# Fitting a nanobody to a Trichoderma NIPSNAP domain-containing protein

The nanobody covers a helical stretch and a neighbouring loop on its target, a NIPSNAP domain-containing protein from Trichoderma. This surface mixes acidic, aromatic and small nonpolar side chains. Every structure and binding outcome here comes from computation, not measurement.

Target sequence: MKFQTLAPVLSSTVAIFTHAATAQKTICAGTTGEWFSMAVYPQIHNATYDSTFDMGYYSQQQMPWIYSLFKPFGMTGYTITTLGLDAPYSTLTLMYFPTAEQFEEALAAHGDEIFARVPLFSSEYPPHYIGQVYNITV

Starting nanobody: EVQLVESGGGLVQPGRSLTLSCAASGFNSDNFQLGWYRQAPGKQRELVAAIFRKVIVYADSVKGRFTISRDNAKNSIYLQMNSLRPEDTALYYCAAFDMNGDGKQYWGQGTQVTVSS

Numbering runs sequentially along each chain, without an antibody scheme, and residues are the nanobody's unless marked as the target's. At the start, CDR2 lies along target residues D112 to L120, while CDR1 and CDR3 reach target Y125. Each candidate is built from the best design so far, the incumbent, and compared with it.

## 1. F52L, R53W, G103L

Does this candidate lose or gain affinity? It gains predicted affinity and becomes the incumbent.

In CDR2, W53 gives up a salt bridge to target D112, but both it and L52 now touch target F115. In CDR3, L103 reaches target Y125, where glycine made no steady contact. The added nonpolar contact probably outweighs the losses, which include Q33's hydrogen bond to the target backbone.

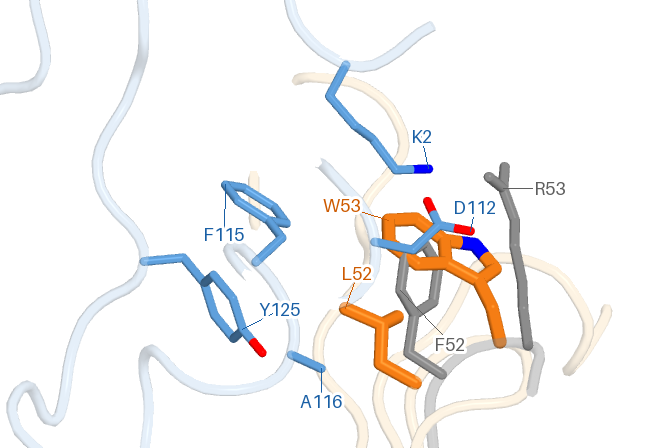
F52L and R53W beside target D112, F115 and A116, with old side chains gray, new ones orange and target residues blue. Only one of the repeated predictions is pictured each time, with dashes for its possible hydrogen bonds; the text counts only contacts that most of the models share.

## 2. M99R, D102V, Q105R

Would these CDR3 mutations disrupt binding? Yes, predicted binding is severely disrupted.

In the incumbent, M99 rests on target Y125, and Q105 hydrogen-bonds to target S123 and E124. The candidate cannot be placed reliably, so its contacts offer no explanation.

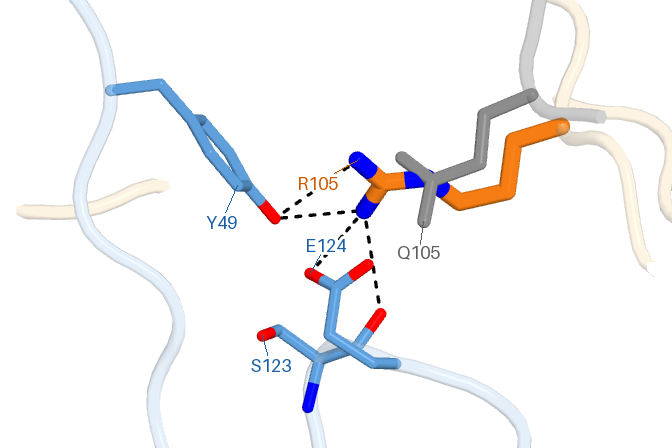
Q105R near target Y49, S123 and E124.

## 3. L52F, V55T, Q105R

Do these mutations compromise binding? Yes, predicted binding falls sharply.

L52 and V55 normally lie against the target helix around A116, but no dependable arrangement emerges here. Sharing Q105R with candidate 2 makes that mutation a suspect without isolating it.

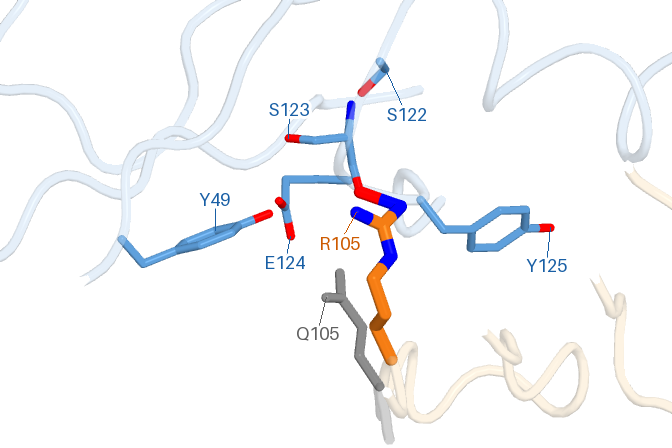
Q105R near target S123, E124 and Y125.

## 4. W53K, F97H, M99R

After these mutations, how well does the nanobody bind? Better than before, by prediction, and all three carry forward.

K53 restores a salt bridge to target D112. R99 leaves target Y125 to form another with that aspartate, also touching target F115 and hydrogen-bonding to the backbone of target G111. H97 keeps contact with target Y125, and Q33 regains its backbone bond. Positive charge around the aspartate plausibly helps, although M99R also appears in the unsuccessful candidate 2.

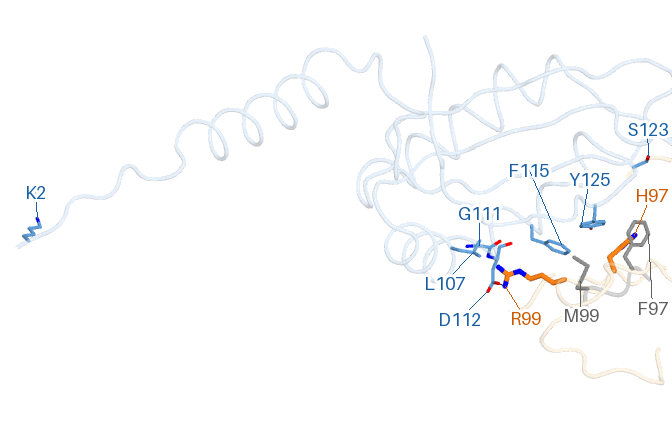
M99R and F97H with target G111, D112, F115 and Y125.

## 5. Q33V, L52F, H97E

Is affinity lost or gained here? Much predicted affinity is lost.

In CDR1, V33 cannot make glutamine's hydrogen bonds to target Y125 and the backbone of target A116. F52 keeps leucine's partners, while E97 sets a negative charge against target F115 and Y125. Either the shortened residue 33 or the charge beside aromatic rings could be costly.

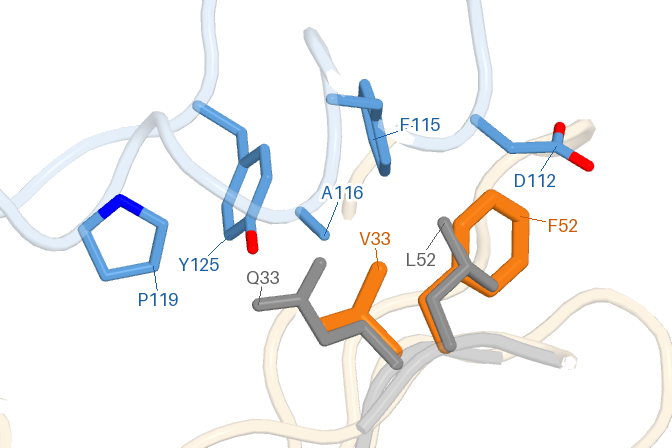
Q33V and L52F with target F115, A116 and Y125.

## 6. Q33L, L52Y, A59V

Would this set disrupt binding? No, predicted binding looks undisturbed, though the incumbent stays.

L33 also loses the hydrogen bonds but, unlike valine, still touches target A116. Y52 keeps leucine's partners, and position 59 only grazes target L120 either way. Those bonds thus seem replaceable in this combination, perhaps by nonpolar contact.

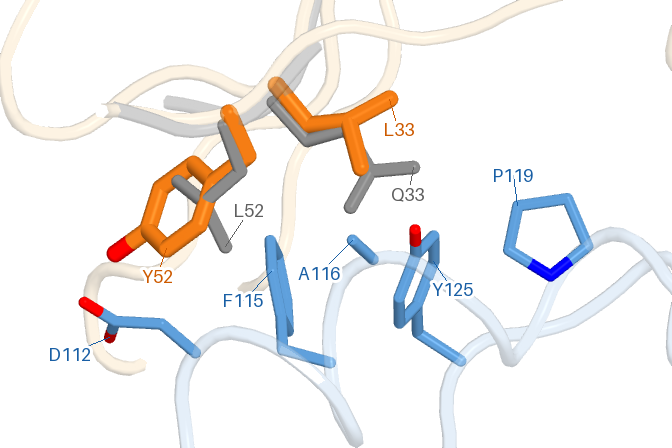
Q33L and L52Y with target D112, F115 and A116.

## 7. R99Y, G101D, L103T

Does this CDR3 combination compromise binding? Yes, it is predicted to bind less well.

Y99 hydrogen-bonds to target D112 but cannot form a salt bridge. T103 loses leucine's hold on target Y125, P126 and P127, and position 101 remains without a steady partner. The missing charge pair and loop contact may both matter.

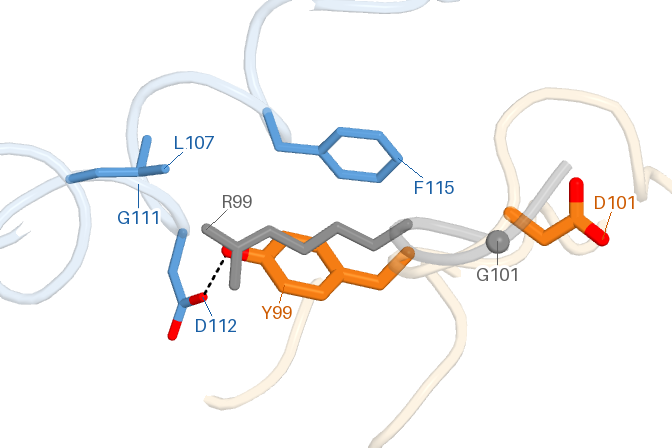
R99Y and G101D with target G111, D112 and F115.

## 8. L52K, V57Y, A59K

How well does the nanobody bind after these CDR2 mutations? It is expected to bind far less well.

Its position on the target is uncertain, so explanations are tentative. K52 would bring charge beside target F115, and Y57 might crowd the spot where valine meets target A116, R117 and L120.

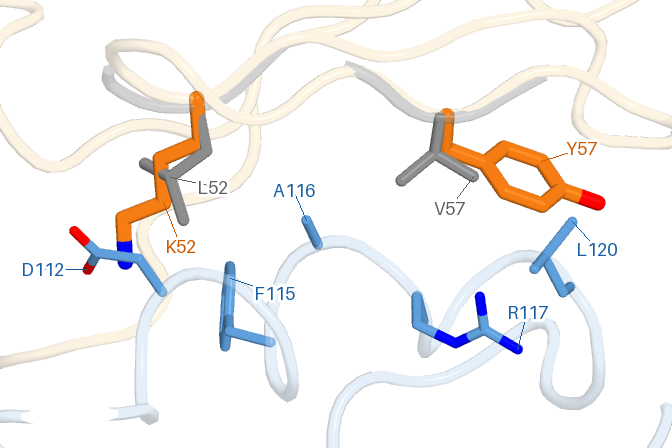
V57Y and L52K laid onto the incumbent's pose, near target F115, R117 and L120.

## 9. K53A, V57D, Q105L

Can you tell whether this candidate loses or gains affinity? It loses heavily in the prediction.

No trustworthy complex results. Chemically, A53 cannot keep the salt bridge to target D112, D57 would put charge beside nonpolar target L120, and L105 has no side-chain group for hydrogen bonding. Any of these could contribute.

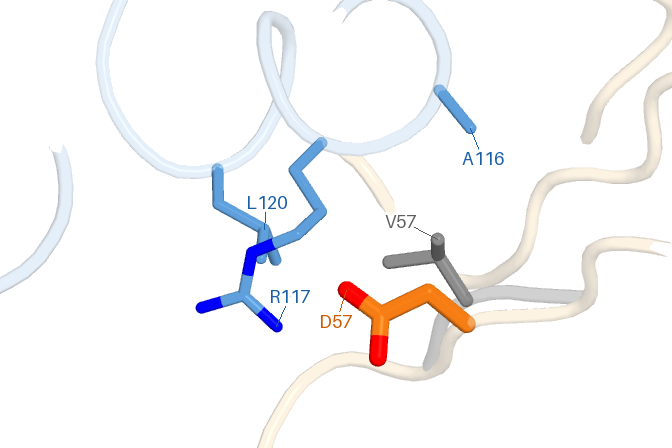
V57D laid onto the incumbent's pose, near target A116, R117 and L120.

## 10. L52K, R99K, Q105R

Would these mutations disrupt binding to the target? Yes, modelled binding deteriorates greatly.

K99 keeps the charge that suits target D112, though with fewer hydrogen-bond donors. Both other mutations have appeared in earlier large losses. With no reliable placement, their effects cannot be traced to contacts.

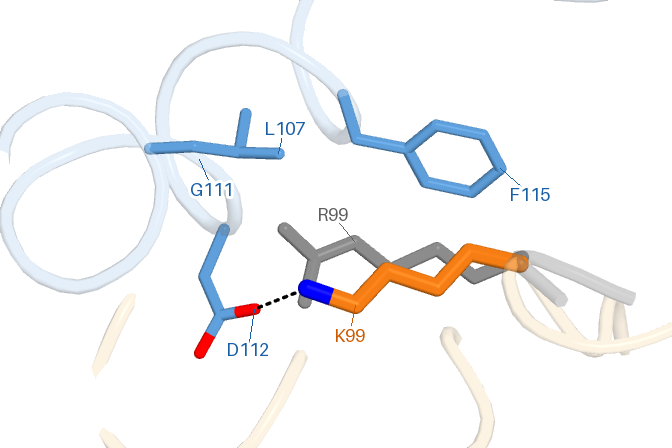
R99K with target G111, D112 and F115.

## 11. L52N, D98T, Q105Y

Does this trio compromise binding? Yes, by a wide predicted margin.

N52 hydrogen-bonds to the backbone of target D112 but leaves target F115, and T98 loses a marginal contact with that ring. Y105 trades a bond to target S123 for contact with target Y125, and Q33 loses its backbone bond. A small polar residue at 52 probably covers this patch poorly.

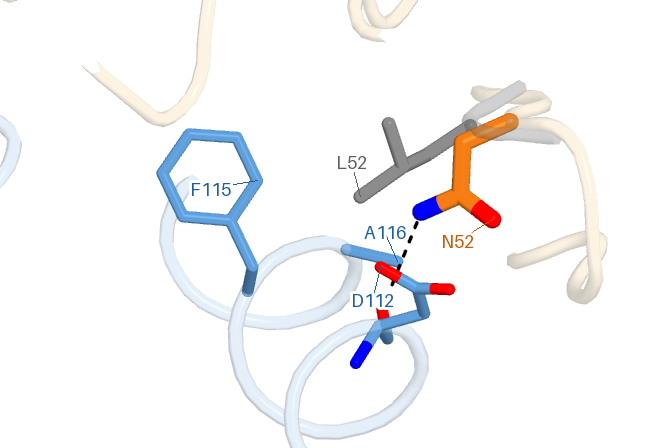
L52N with target D112, F115 and A116.

## 12. V55T, L103T, Q105R

With these mutations, how well does the nanobody bind? Less well than before, by prediction.

T55 loses contact with target D112, and T103 again lets go of the target loop from Y125 to P127. R105 keeps the backbone bond to target S123 and touches target Y125, so arginine can fit here. The lost loop contact, shared with candidate 7, is a plausible cause.

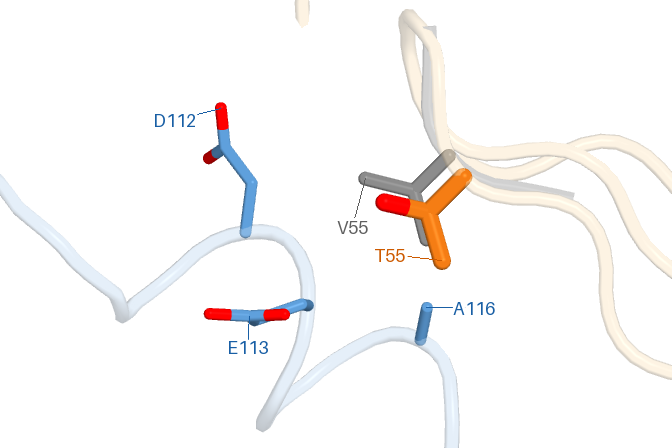
V55T with target D112, E113 and A116.

## 13. V55T, R99Y, Q105L

Does affinity fall or rise with this set? Predicted affinity falls steeply.

Y99 replaces the salt bridge to target D112 with a hydrogen bond, and T55 no longer touches that aspartate. L105 meets target Y125 but gives up the bond to target S123, while L52 slips off target F115. These losses may add up.

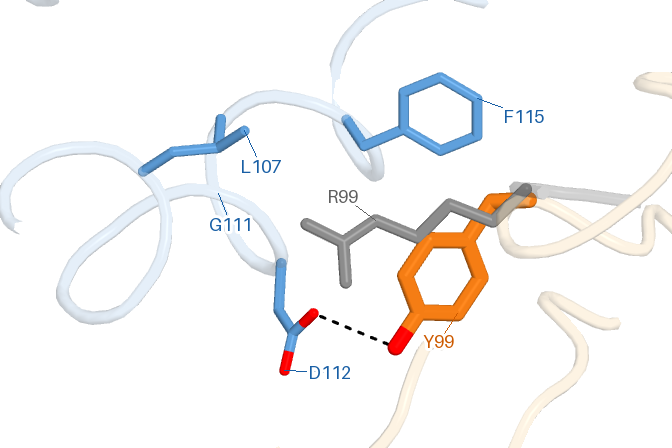
R99Y with target G111, D112 and F115.

## 14. V57A, H97R, R99I

Would this combination disrupt binding? Yes, computed binding is much weaker.

I99 abandons target G111, D112 and F115 for target Y125, and the smaller A57 no longer reaches target A116. R97 adds a backbone hydrogen bond to target S123, apparently too little to compensate.

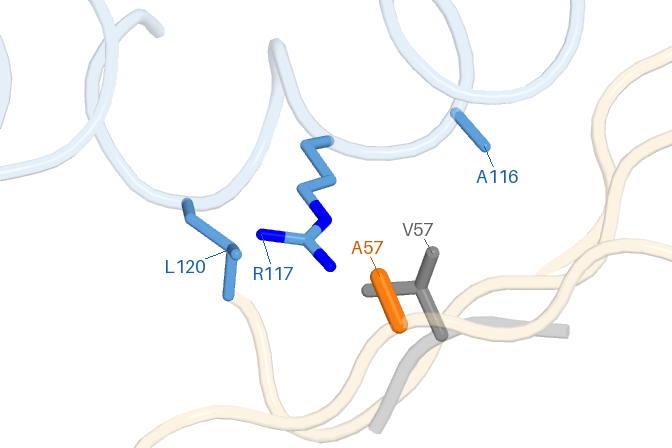
V57A with target A116, R117 and L120.

## 15. L52F, V55T, D102V

Do these mutations compromise binding? No, they are a predicted improvement, and all three carry forward.

V102 lies against target Y125, P126 and P127, where aspartate had no steady partner. F52 extends its contacts to target A116, the only partner T55 retains. L52F and V55T also appear together in candidate 3, which hints that valine's nonpolar fit to the loop matters. However, the backgrounds differ, and D102V does not rescue candidate 2.

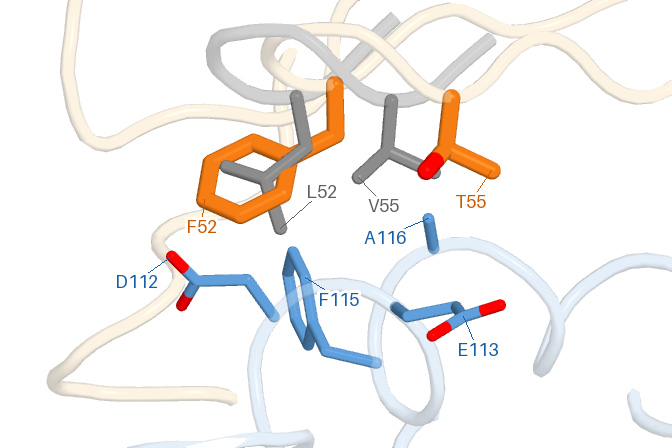
L52F and V55T with target D112, E113, F115 and A116.

## 16. Q33F, F52Y, R99N

After this set, how well does the nanobody bind? It is predicted to bind far less well.

The complex is too uncertain for contacts to be read. F33 cannot make glutamine's hydrogen bonds, and N99 cannot form a salt bridge with target D112. Y52, tolerated in candidate 6, seems a less likely cause.

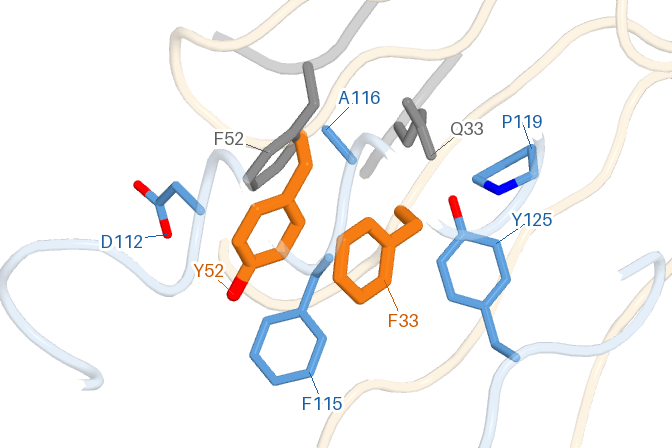
Q33F and F52Y with target F115, A116, P119 and Y125.

## What this target wants from a binder

Candidate 15 is the best overall, with far better predicted binding than the start. Its net mutations are R53K, V55T, F97H, M99R, D102V and G103L.

Final nanobody: EVQLVESGGGLVQPGRSLTLSCAASGFNSDNFQLGWYRQAPGKQRELVAAIFKKTIVYADSVKGRFTISRDNAKNSIYLQMNSLRPEDTALYYCAAHDRNGVLKQYWGQGTQVTVSS

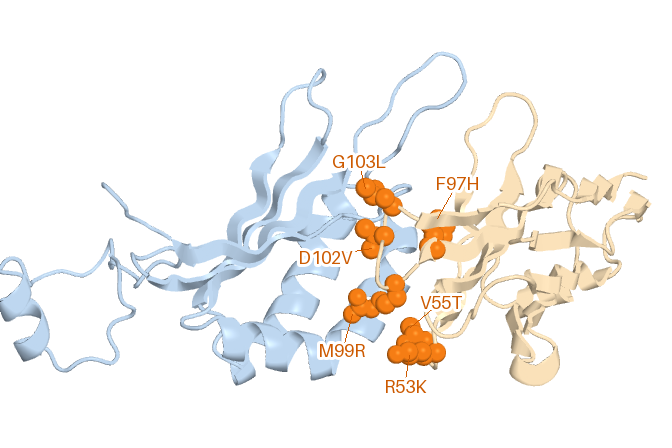
The final complex, with the target pale blue, the nanobody pale orange and side chains that differ from the start as orange spheres.

Because the mutations come in groups, preferences at single positions are inferences. On the helical stretch, the predictions favor positive K53 and R99 around target D112, and leucine or an aromatic ring at 52 against target F115. V57 and framework L47 supply nonpolar contact with target L120. Q33 links target A116 and Y125 through hydrogen bonds, although leucine is tolerated in one combination.

On the target loop from Y125 to P127, the predictions favor a nonpolar CDR3 side chain, supplied first by L103 and finally by V102, with H97 also against the tyrosine.

They disfavor combinations that remove R99, put lysine or asparagine at 52, replace V57, or give up the loop contact. Every candidate that changes Q105 also fares worse, though the contacts do not fully explain why.